# Nanobody mutations against an Mth938-like domain-containing protein

The target is an Mth938-like domain-containing protein from Alphaproteobacteria.

Target sequence: MIQMNINLSPVTVKEYQFIQTYGDETFRISDIRYEGSVIVFPKKTIQWGVVSPESITIDSLKPIIFGSEKIRILLIGCGQEYKNLEQGIDSELRNHGIFCEWMNTGAACRTFNVLMAEARDAAAALIAI

Starting nanobody, numbered sequentially along the chain: QVQLVESGGGLVQAGGSLRLSCAASGSTSGINQNGWYRQAPGKERELVAAISSNGTLTYYADSVKGRFTISRDNAKNTVYLQMNSLKPEDTAVYYCAATEGRDYKYYWGQGTQVTVSS

Modelled complex:
């Protein structure tokens, strides 16, 4: 049997995480499976206690604002479909130098991987789908 | 250029209290966060508490939540950490930090020793 899964592209920075799969309320991130919503940083993943886009608050995003990793870009994966939320989250994040982009969870996963390939200071807060 | 000076550390028995102060001087207009970090021997420096420059948003590590309170006095350019119900595990050098958000530049104090005896 031949394994053809070694990737020698620029995205193989050993310490940076990449999202491999999503769905069925789980994520596979750098060979580790996580159940439920997560916040994915370049070098770690944490559980996120948010299950719907309406439950997203600035309080739930404090790990990004006050975390040890520098984050300039936050991708917010809102679940199955994009939702625009009216909570002032964008302006509060900008006060801390963080630009956020709202999109569905699948798009956020793919965009996070692109940003990791570019070694950008980005995180993804992802509602499980 | 921001200079930070910590004070208020010392030796205290378990269950006691200390108040740390961090006085800031210099060009502070770009600072968007202040924080207290600690480093115990042989461990990495960890964030203990943080406060936004306008005072509206605070953060606490789980290990100190409910026992420690961060606050600021803008008239004195000073950030405080009130530490109550101290435990031997809280023994560390405590550093105050200020963060310039646009450039993610950190300014650090010299550190102040906190020792909690059992």
């Amino acid at each position: 049997m031949i394994q053809m899964n070694i990737n020698l592209s620029p995205v193989t920075v050993k310490e940076y995480q990449f999202i491999q799969t999503y769905g069925d309320e789980t994520f596979r991130i750098s060979d580790i499976r996580y159940e439920g919503s997560v916040i994915v940083f370049p070098k770690k993943t944490i559980q996120w206690g948010v299950v719907s886009p309406e439950s997203i608050t600035i309080d739930s995003l404090k790990p990004i604002i006050f975390g040890s990793e520098k984050i300039r870009i936050l991708l917010i994966g809102c679940g199955q479909e994009y939702k625009n939320l009216e909570q002032g989250i964008d302006s509060e994040l900008r006060n801390h130098g963080i630009f956020c982009e709202w999109m569905n969870t699948g798009a956020a996963c793919r965009t996070f991987n692109v940003l990791m390939a570019e070694a950008r200071d980005a995180a993804a807060a992802l509602i499980a789908i | 250029q921001v200079q930070l000076v910590e004070s208020g550390g010392g030796l205290v028995q378990a269950g006691g209290s200390l108040r740390l102060s961090c006085a800031a001087s210099g060009s502070t207009s770009g600072i968007n966060q202040n924080g207290w970090y600690r480093q115990a021997p042989g461990k990495e420096r960890e964030l203990v508490a943080a406060i936004s420059s306008n005072g509206t948003l605070t953060y606490y590590a789980d290990s100190v939540k409910g026992r420690f309170t961060i606050s600021r006095d803008n008239a004195k350019n000073t950030v405080y950490l009130q530490m109550n119900s101290l435990k031997p595990e809280d023994t560390a050098v405590y550093y105050c930090a200020a963060t310039e958000g646009r450039d993610y530049k950190y300014y650090w104090g010299q550190g102040t020793q906190v020792t909690v005896s059992s």

All structures are predicted, and each effect comes from comparing modelled interfaces rather than from measurement.

## Position 104 and the surrounding binding loops

Combining Gln33 to Trp (CDR1), Ile51 to Phe (CDR2) and Tyr104 to Leu (CDR3) lowers predicted affinity. In the parent, here the starting nanobody, Gln33 hydrogen-bonds to target His96 and the Ile65 backbone, while Ile51 only grazes target Phe66. Tyr104 lies against target Lys70, Ile71 and Arg72 and bonds to the Ile71 and Gly97 backbones. Leucine lacks its ring and hydroxyl, but the mutant cannot be placed reliably, so the cause is unresolved.

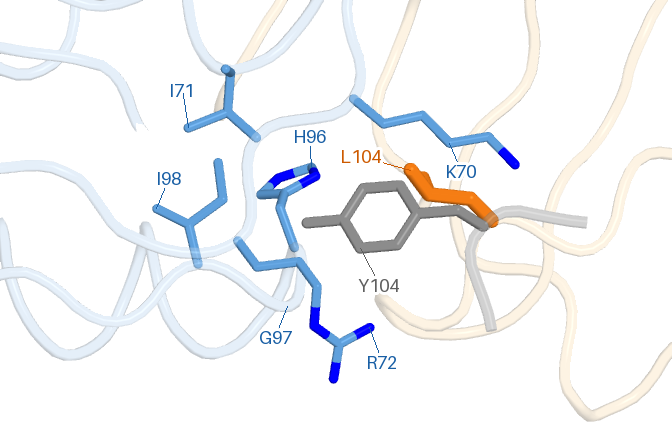
Tyr104 to Leu, overlaid on the parent's pose, with the old side chain gray, the new one orange and target residues including Lys70, Ile71 and Arg72 blue. Each close-up shows one of several predicted models, with close polar atoms joined by dashes; the description keeps to bonds found in a majority of the models.

Ala50 to Val (CDR2), with Arg102 to Pro and Tyr106 to Ser (both CDR3), is predicted to be harmful. No dependable complex emerges. Valine may crowd target Phe66, where Ala50 rests, and proline could disturb the backbone hydrogen bond from position 102 to target Arg72. Tyr106 only brushes target Gly67.

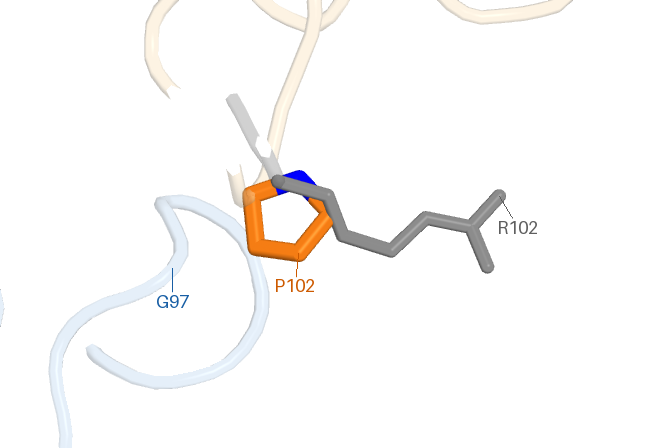
Arg102 to Pro, overlaid on the parent's pose, with target Gly97.

Tyr104 to Trp alone leaves predicted affinity about the same. The indole keeps only the packing against target Lys70, so tyrosine's hydrogen bonds appear dispensable when another large ring takes its place. The parent is retained.

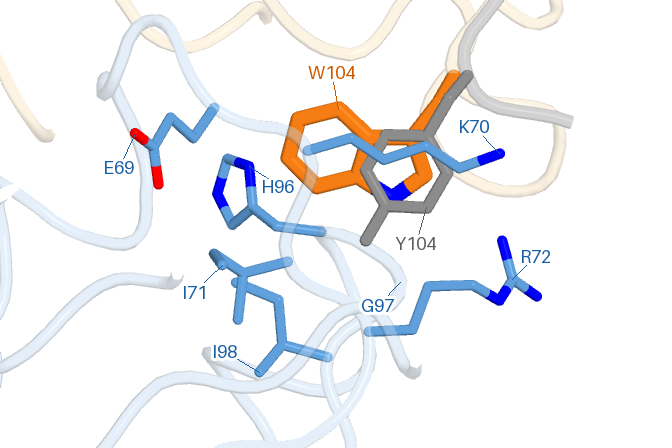
Tyr104 to Trp beside target Glu69, Lys70, Ile71 and Arg72.

The mutant with Leu57 to Ile and Thr58 to Pro (both CDR2), plus Tyr104 to His, is a poorer predicted binder. Its placement is uncertain. In the parent, Leu57 covers target Lys62, Ile65 and Phe66, and the Thr58 backbone bonds to that lysine. Proline might distort this stretch, though the reshaped side chain at 57 or smaller ring at 104 could also matter.

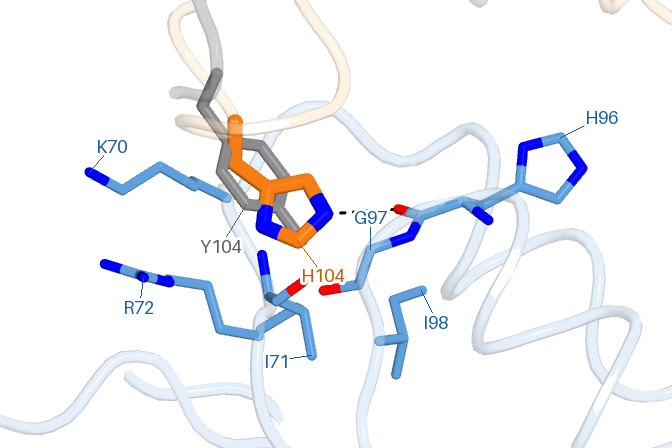
Tyr104 to His near target Lys70, Ile71, Arg72 and Gly97.

Thr58 to Asn, Tyr59 to Asn and Tyr104 to Ile together also reduce predicted affinity. The mutant gives up two aromatic rings, including that of CDR2's Tyr59 against target Phe66. Lost packing is plausible, but there is no trustworthy pose to confirm it.

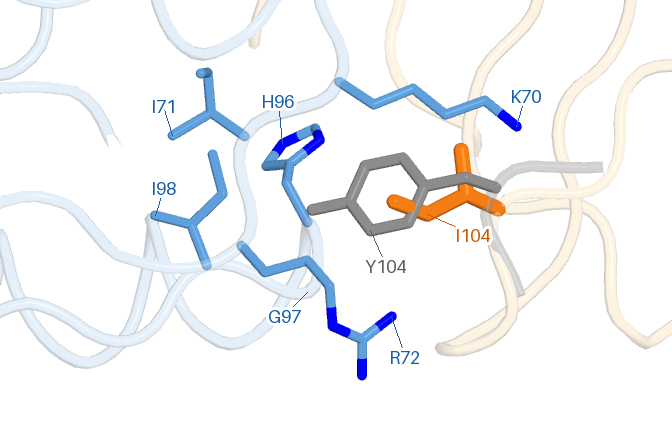
Tyr104 to Ile, overlaid on the parent's pose, near target Lys70, Ile71 and Arg72.

## CDR1 and its neighbours

With Asn32 to Ser in CDR1, predicted affinity rises. Asparagine's hydrogen bond to the target Asn95 backbone gives way to serine packing against target His96. Binder Gln33 stops packing on that histidine but still bonds to it. The shorter side chain may fit this helix end more comfortably, although the contacts do not clearly explain the gain. This mutant becomes the parent.

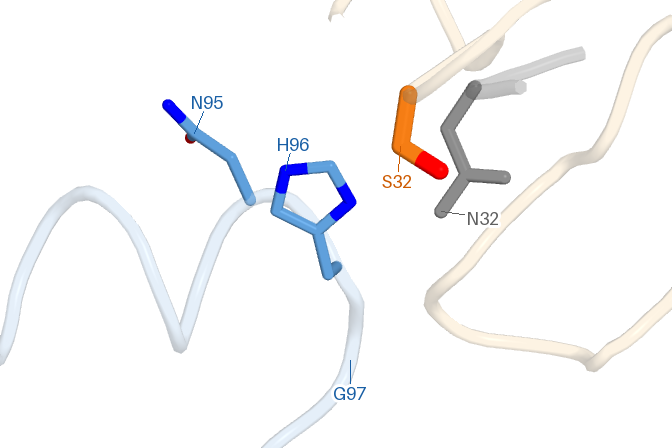
Asn32 to Ser beside target Asn95, His96 and Gly97.

Ser32 to Ile, combined with Asn54 to Leu and Leu57 to Gly in CDR2, gives a much poorer predicted binder. The model finds no convincing arrangement. Glycine removes a side chain that now spans target Ile58, Phe66 and Glu92. The other mutations put hydrophobic bulk beside target His96 and Glu92, and any of the three could be responsible.

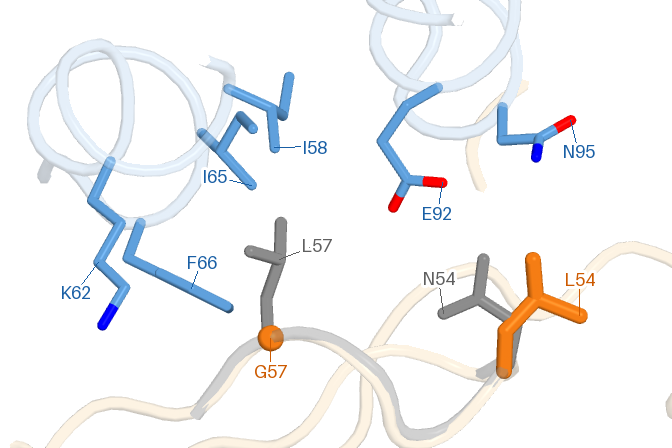
Leu57 to Gly and Asn54 to Leu, overlaid on the parent's pose, near target Ile58, Phe66 and Glu92.

Gln33 to Ile alone is predicted to be very harmful. Glutamine packs against target Phe66 while hydrogen-bonding to target His96 and the Ile65 backbone. Isoleucine's branched, nonpolar side chain can make neither bond, which probably explains why the complex is no longer modelled with confidence.

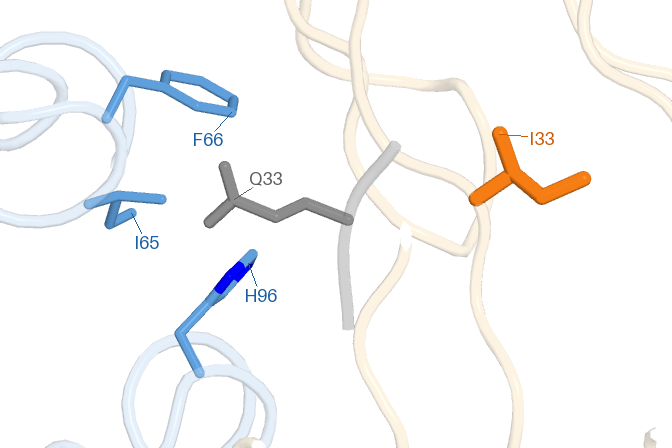
Gln33 to Ile, overlaid on the parent's pose, with target Ile65, Phe66 and His96.

## CDR3 and the region around target His96

Under Ser52 to Lys (CDR2), Gly101 to Leu and Tyr104 to Gln (both CDR3), predicted affinity falls steeply. Ser52 and Gly101 are small residues just within reach of target His96, so larger replacements may not fit. Glutamine also removes the ring lying against target Lys70 and Arg72. Without a reliable pose, these explanations remain tentative.

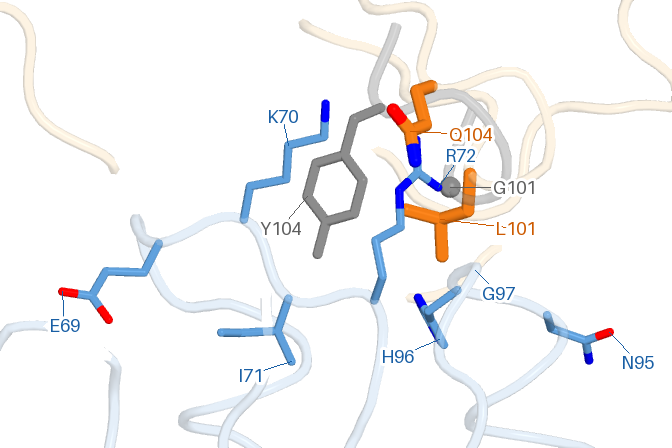
Tyr104 to Gln and Gly101 to Leu, overlaid on the parent's pose, near target Lys70, Arg72 and His96.

Thr99 to Arg, Gly101 to Ser and Tyr104 to Trp, all in CDR3, yield a far better predicted binder. Where threonine made no lasting contact, arginine reaches the backbones of target Ile65 and Gly67, its guanidinium being well suited to donating hydrogen bonds to carbonyls. Ser101 packs against target His96. Trp104 trades tyrosine's contacts with target Ile71 and Arg72 for packing on Glu69 and Ile98 and a bond to the His96 backbone, while keeping Lys70. Tryptophan alone was neutral in the starting design, so its setting probably matters. All three mutations pass into the new parent.

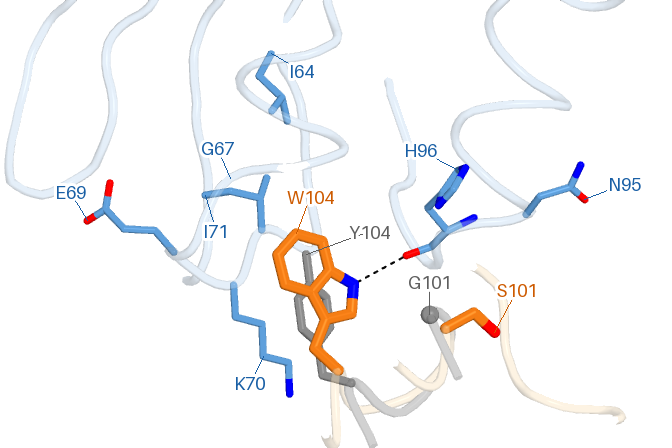
Tyr104 to Trp and Gly101 to Ser near target Glu69, Lys70 and His96.

## The CDR2 and CDR3 contact patches

Leu57 to Tyr is predicted to be harmless, with no clear benefit. The ring covers the same target residues, Ile58, Phe66 and Glu92, suggesting that either large hydrophobic side chain can serve. The parent keeps leucine.

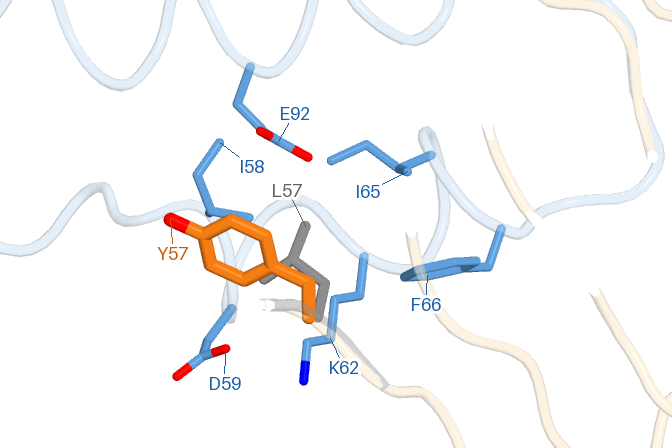
Leu57 to Tyr near target Ile58, Phe66 and Glu92.

Ser32 to Gln, Ser52 to Val and Trp104 to Ile together lower predicted affinity sharply. Gln32 touches target Asn95 instead of His96, and Val52 presses against target Phe66 and His96. Ile104 retains only target Lys70. Binder Asn54, which bonds to target Glu92 in this parent, and Leu57 both lose that glutamate, with Leu57 gaining target Lys62. Valine's added packing apparently cannot offset the combined losses.

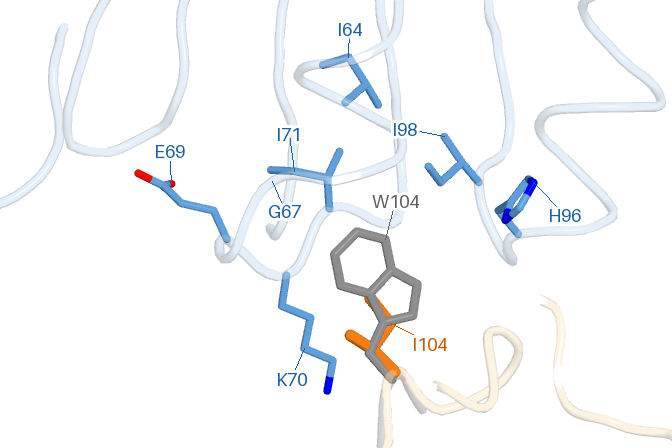
Trp104 to Ile near target Glu69, Lys70, His96 and Ile98.

The combination of Ala50 to Phe, Ser101 to Tyr and Trp104 to Asp is predicted to be strongly harmful. No credible binding mode remains. Large rings may crowd target Phe66 and His96, and aspartate replaces the broad indole with a negative charge near target Glu69.

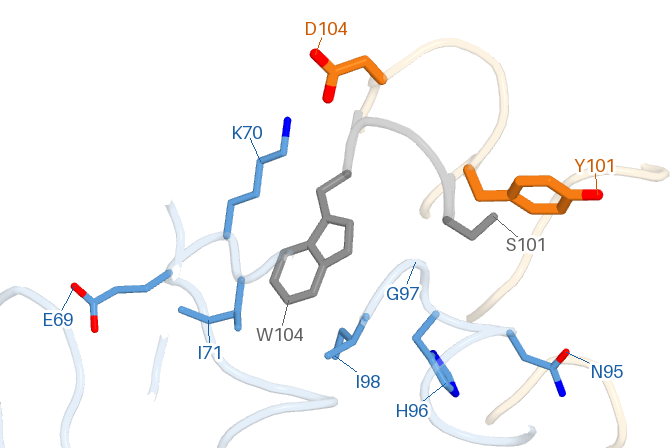
Trp104 to Asp and Ser101 to Tyr, overlaid on the parent's pose, near target Glu69, Lys70 and His96.

Arg99 to Asn alone causes a large fall in predicted affinity. The shorter side chain loses the bonds to target Ile65 and Gly67. Although binder Gln33 regains packing on target His96, Trp104 loses its contacts with target Glu69, His96 and Ile98. Arginine thus seems both to anchor CDR3 and to help seat the tryptophan.

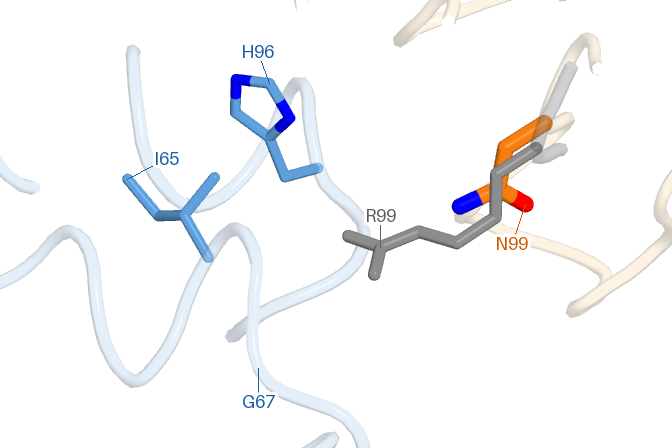
Arg99 to Asn near target Ile65, Gly67 and His96.

Ser101 to Asn makes little difference to predicted affinity. Asparagine still packs on target His96 and adds a bond to the target Asn95 backbone, while binder Asp103 gains a salt bridge with target Arg72. These polar contacts may only repay the cost of displacing water. Serine stays.

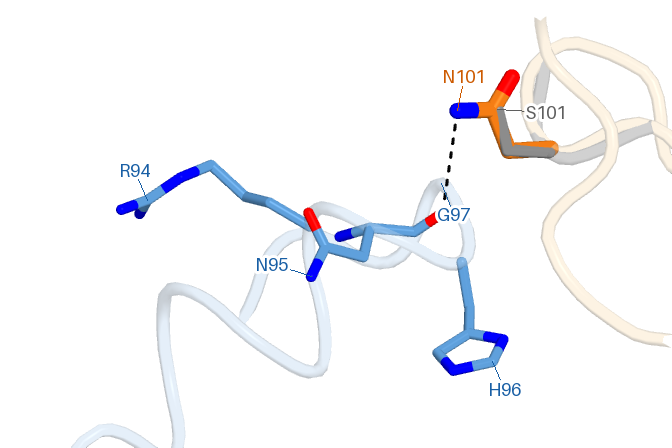
Ser101 to Asn beside target Arg94, Asn95, His96 and Gly97.

Reverting Trp104 to Tyr gives a poorer predicted binder. Tyrosine keeps target Lys70 but misses Glu69, Ile98 and the His96 backbone, and binder Asn54 loses its bond to target Glu92. The two rings were interchangeable in the starting design, but here the indole appears to fit better.

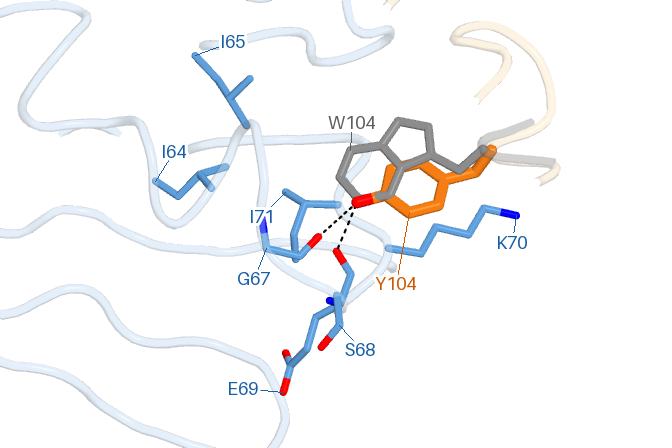
Trp104 to Tyr near target Gly67, Glu69, Lys70 and Ile71.

With Asn54 to Tyr, Leu57 to Lys and Asp103 to Glu (CDR3), predicted affinity drops greatly. Tyr54 exchanges the bond to target Glu92 for packing on Asn95. Lys57 keeps target Ile58 and forms a salt bridge with Asp59, but leaves Phe66 and Glu92. Glu103 lacks even aspartate's faint contact with target Lys70, and Trp104 loses target His96 and Ile98. New contacts from binder Tyr59 to target Lys62 and from the Ser101 backbone to target Arg72 seem insufficient compensation.

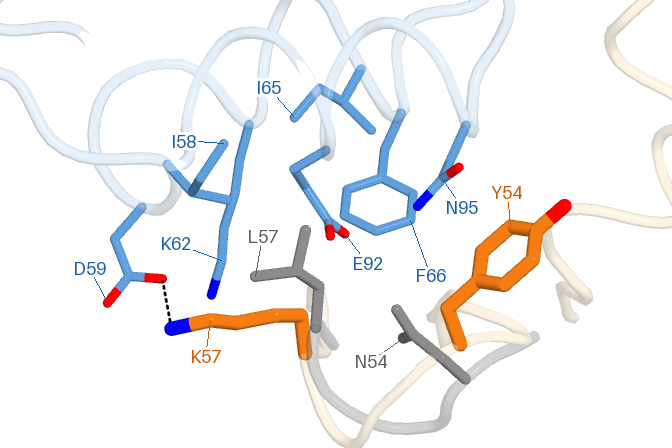
Leu57 to Lys and Asn54 to Tyr near target Ile58, Asp59, Phe66, Glu92 and Asn95.

## The whole interface

The best design carries Asn32 to Ser, Thr99 to Arg, Gly101 to Ser and Tyr104 to Trp. It is a far better predicted binder than the starting nanobody, with a confidently modelled interface.

Final sequence: QVQLVESGGGLVQAGGSLRLSCAASGSTSGISQNGWYRQAPGKERELVAAISSNGTLTYYADSVKGRFTISRDNAKNTVYLQMNSLKPEDTAVYYCAARESRDWKYYWGQGTQVTVSS

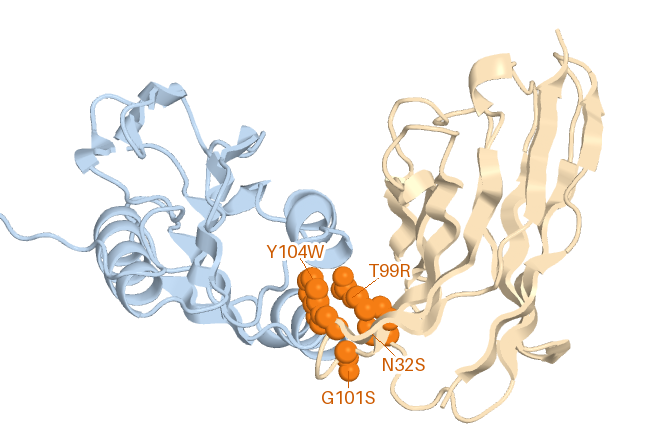
The final complex, with the target pale blue, the binder pale orange and side chains that differ from the start as orange spheres.

The predictions favor a binder that surrounds target Phe66 and hydrogen-bonds to the neighbouring backbone. Single mutations support long polar side chains at two binder positions: Gln33, reaching target Ile65 and His96, and Arg99, reaching target Ile65 and Gly67. Alongside Arg99, tryptophan is preferred at 104, against target Glu69, Lys70 and Ile98. Near target His96, serine is favored at 32, and serine or asparagine suits 101. Leucine or tyrosine at 57 covers Phe66 together with Ala50 and Tyr59, while Asn54 and the backbones of Thr58 and Arg102 supply further hydrogen bonds.

The predictions argue most directly against a nonpolar replacement for Gln33 or a short one for Arg99. On weaker evidence from combined mutations, they also disfavor bulk at 32, 50, 52, 54 and 101, proline at 58 or 102, glycine or lysine at 57, and a nonaromatic residue at 104.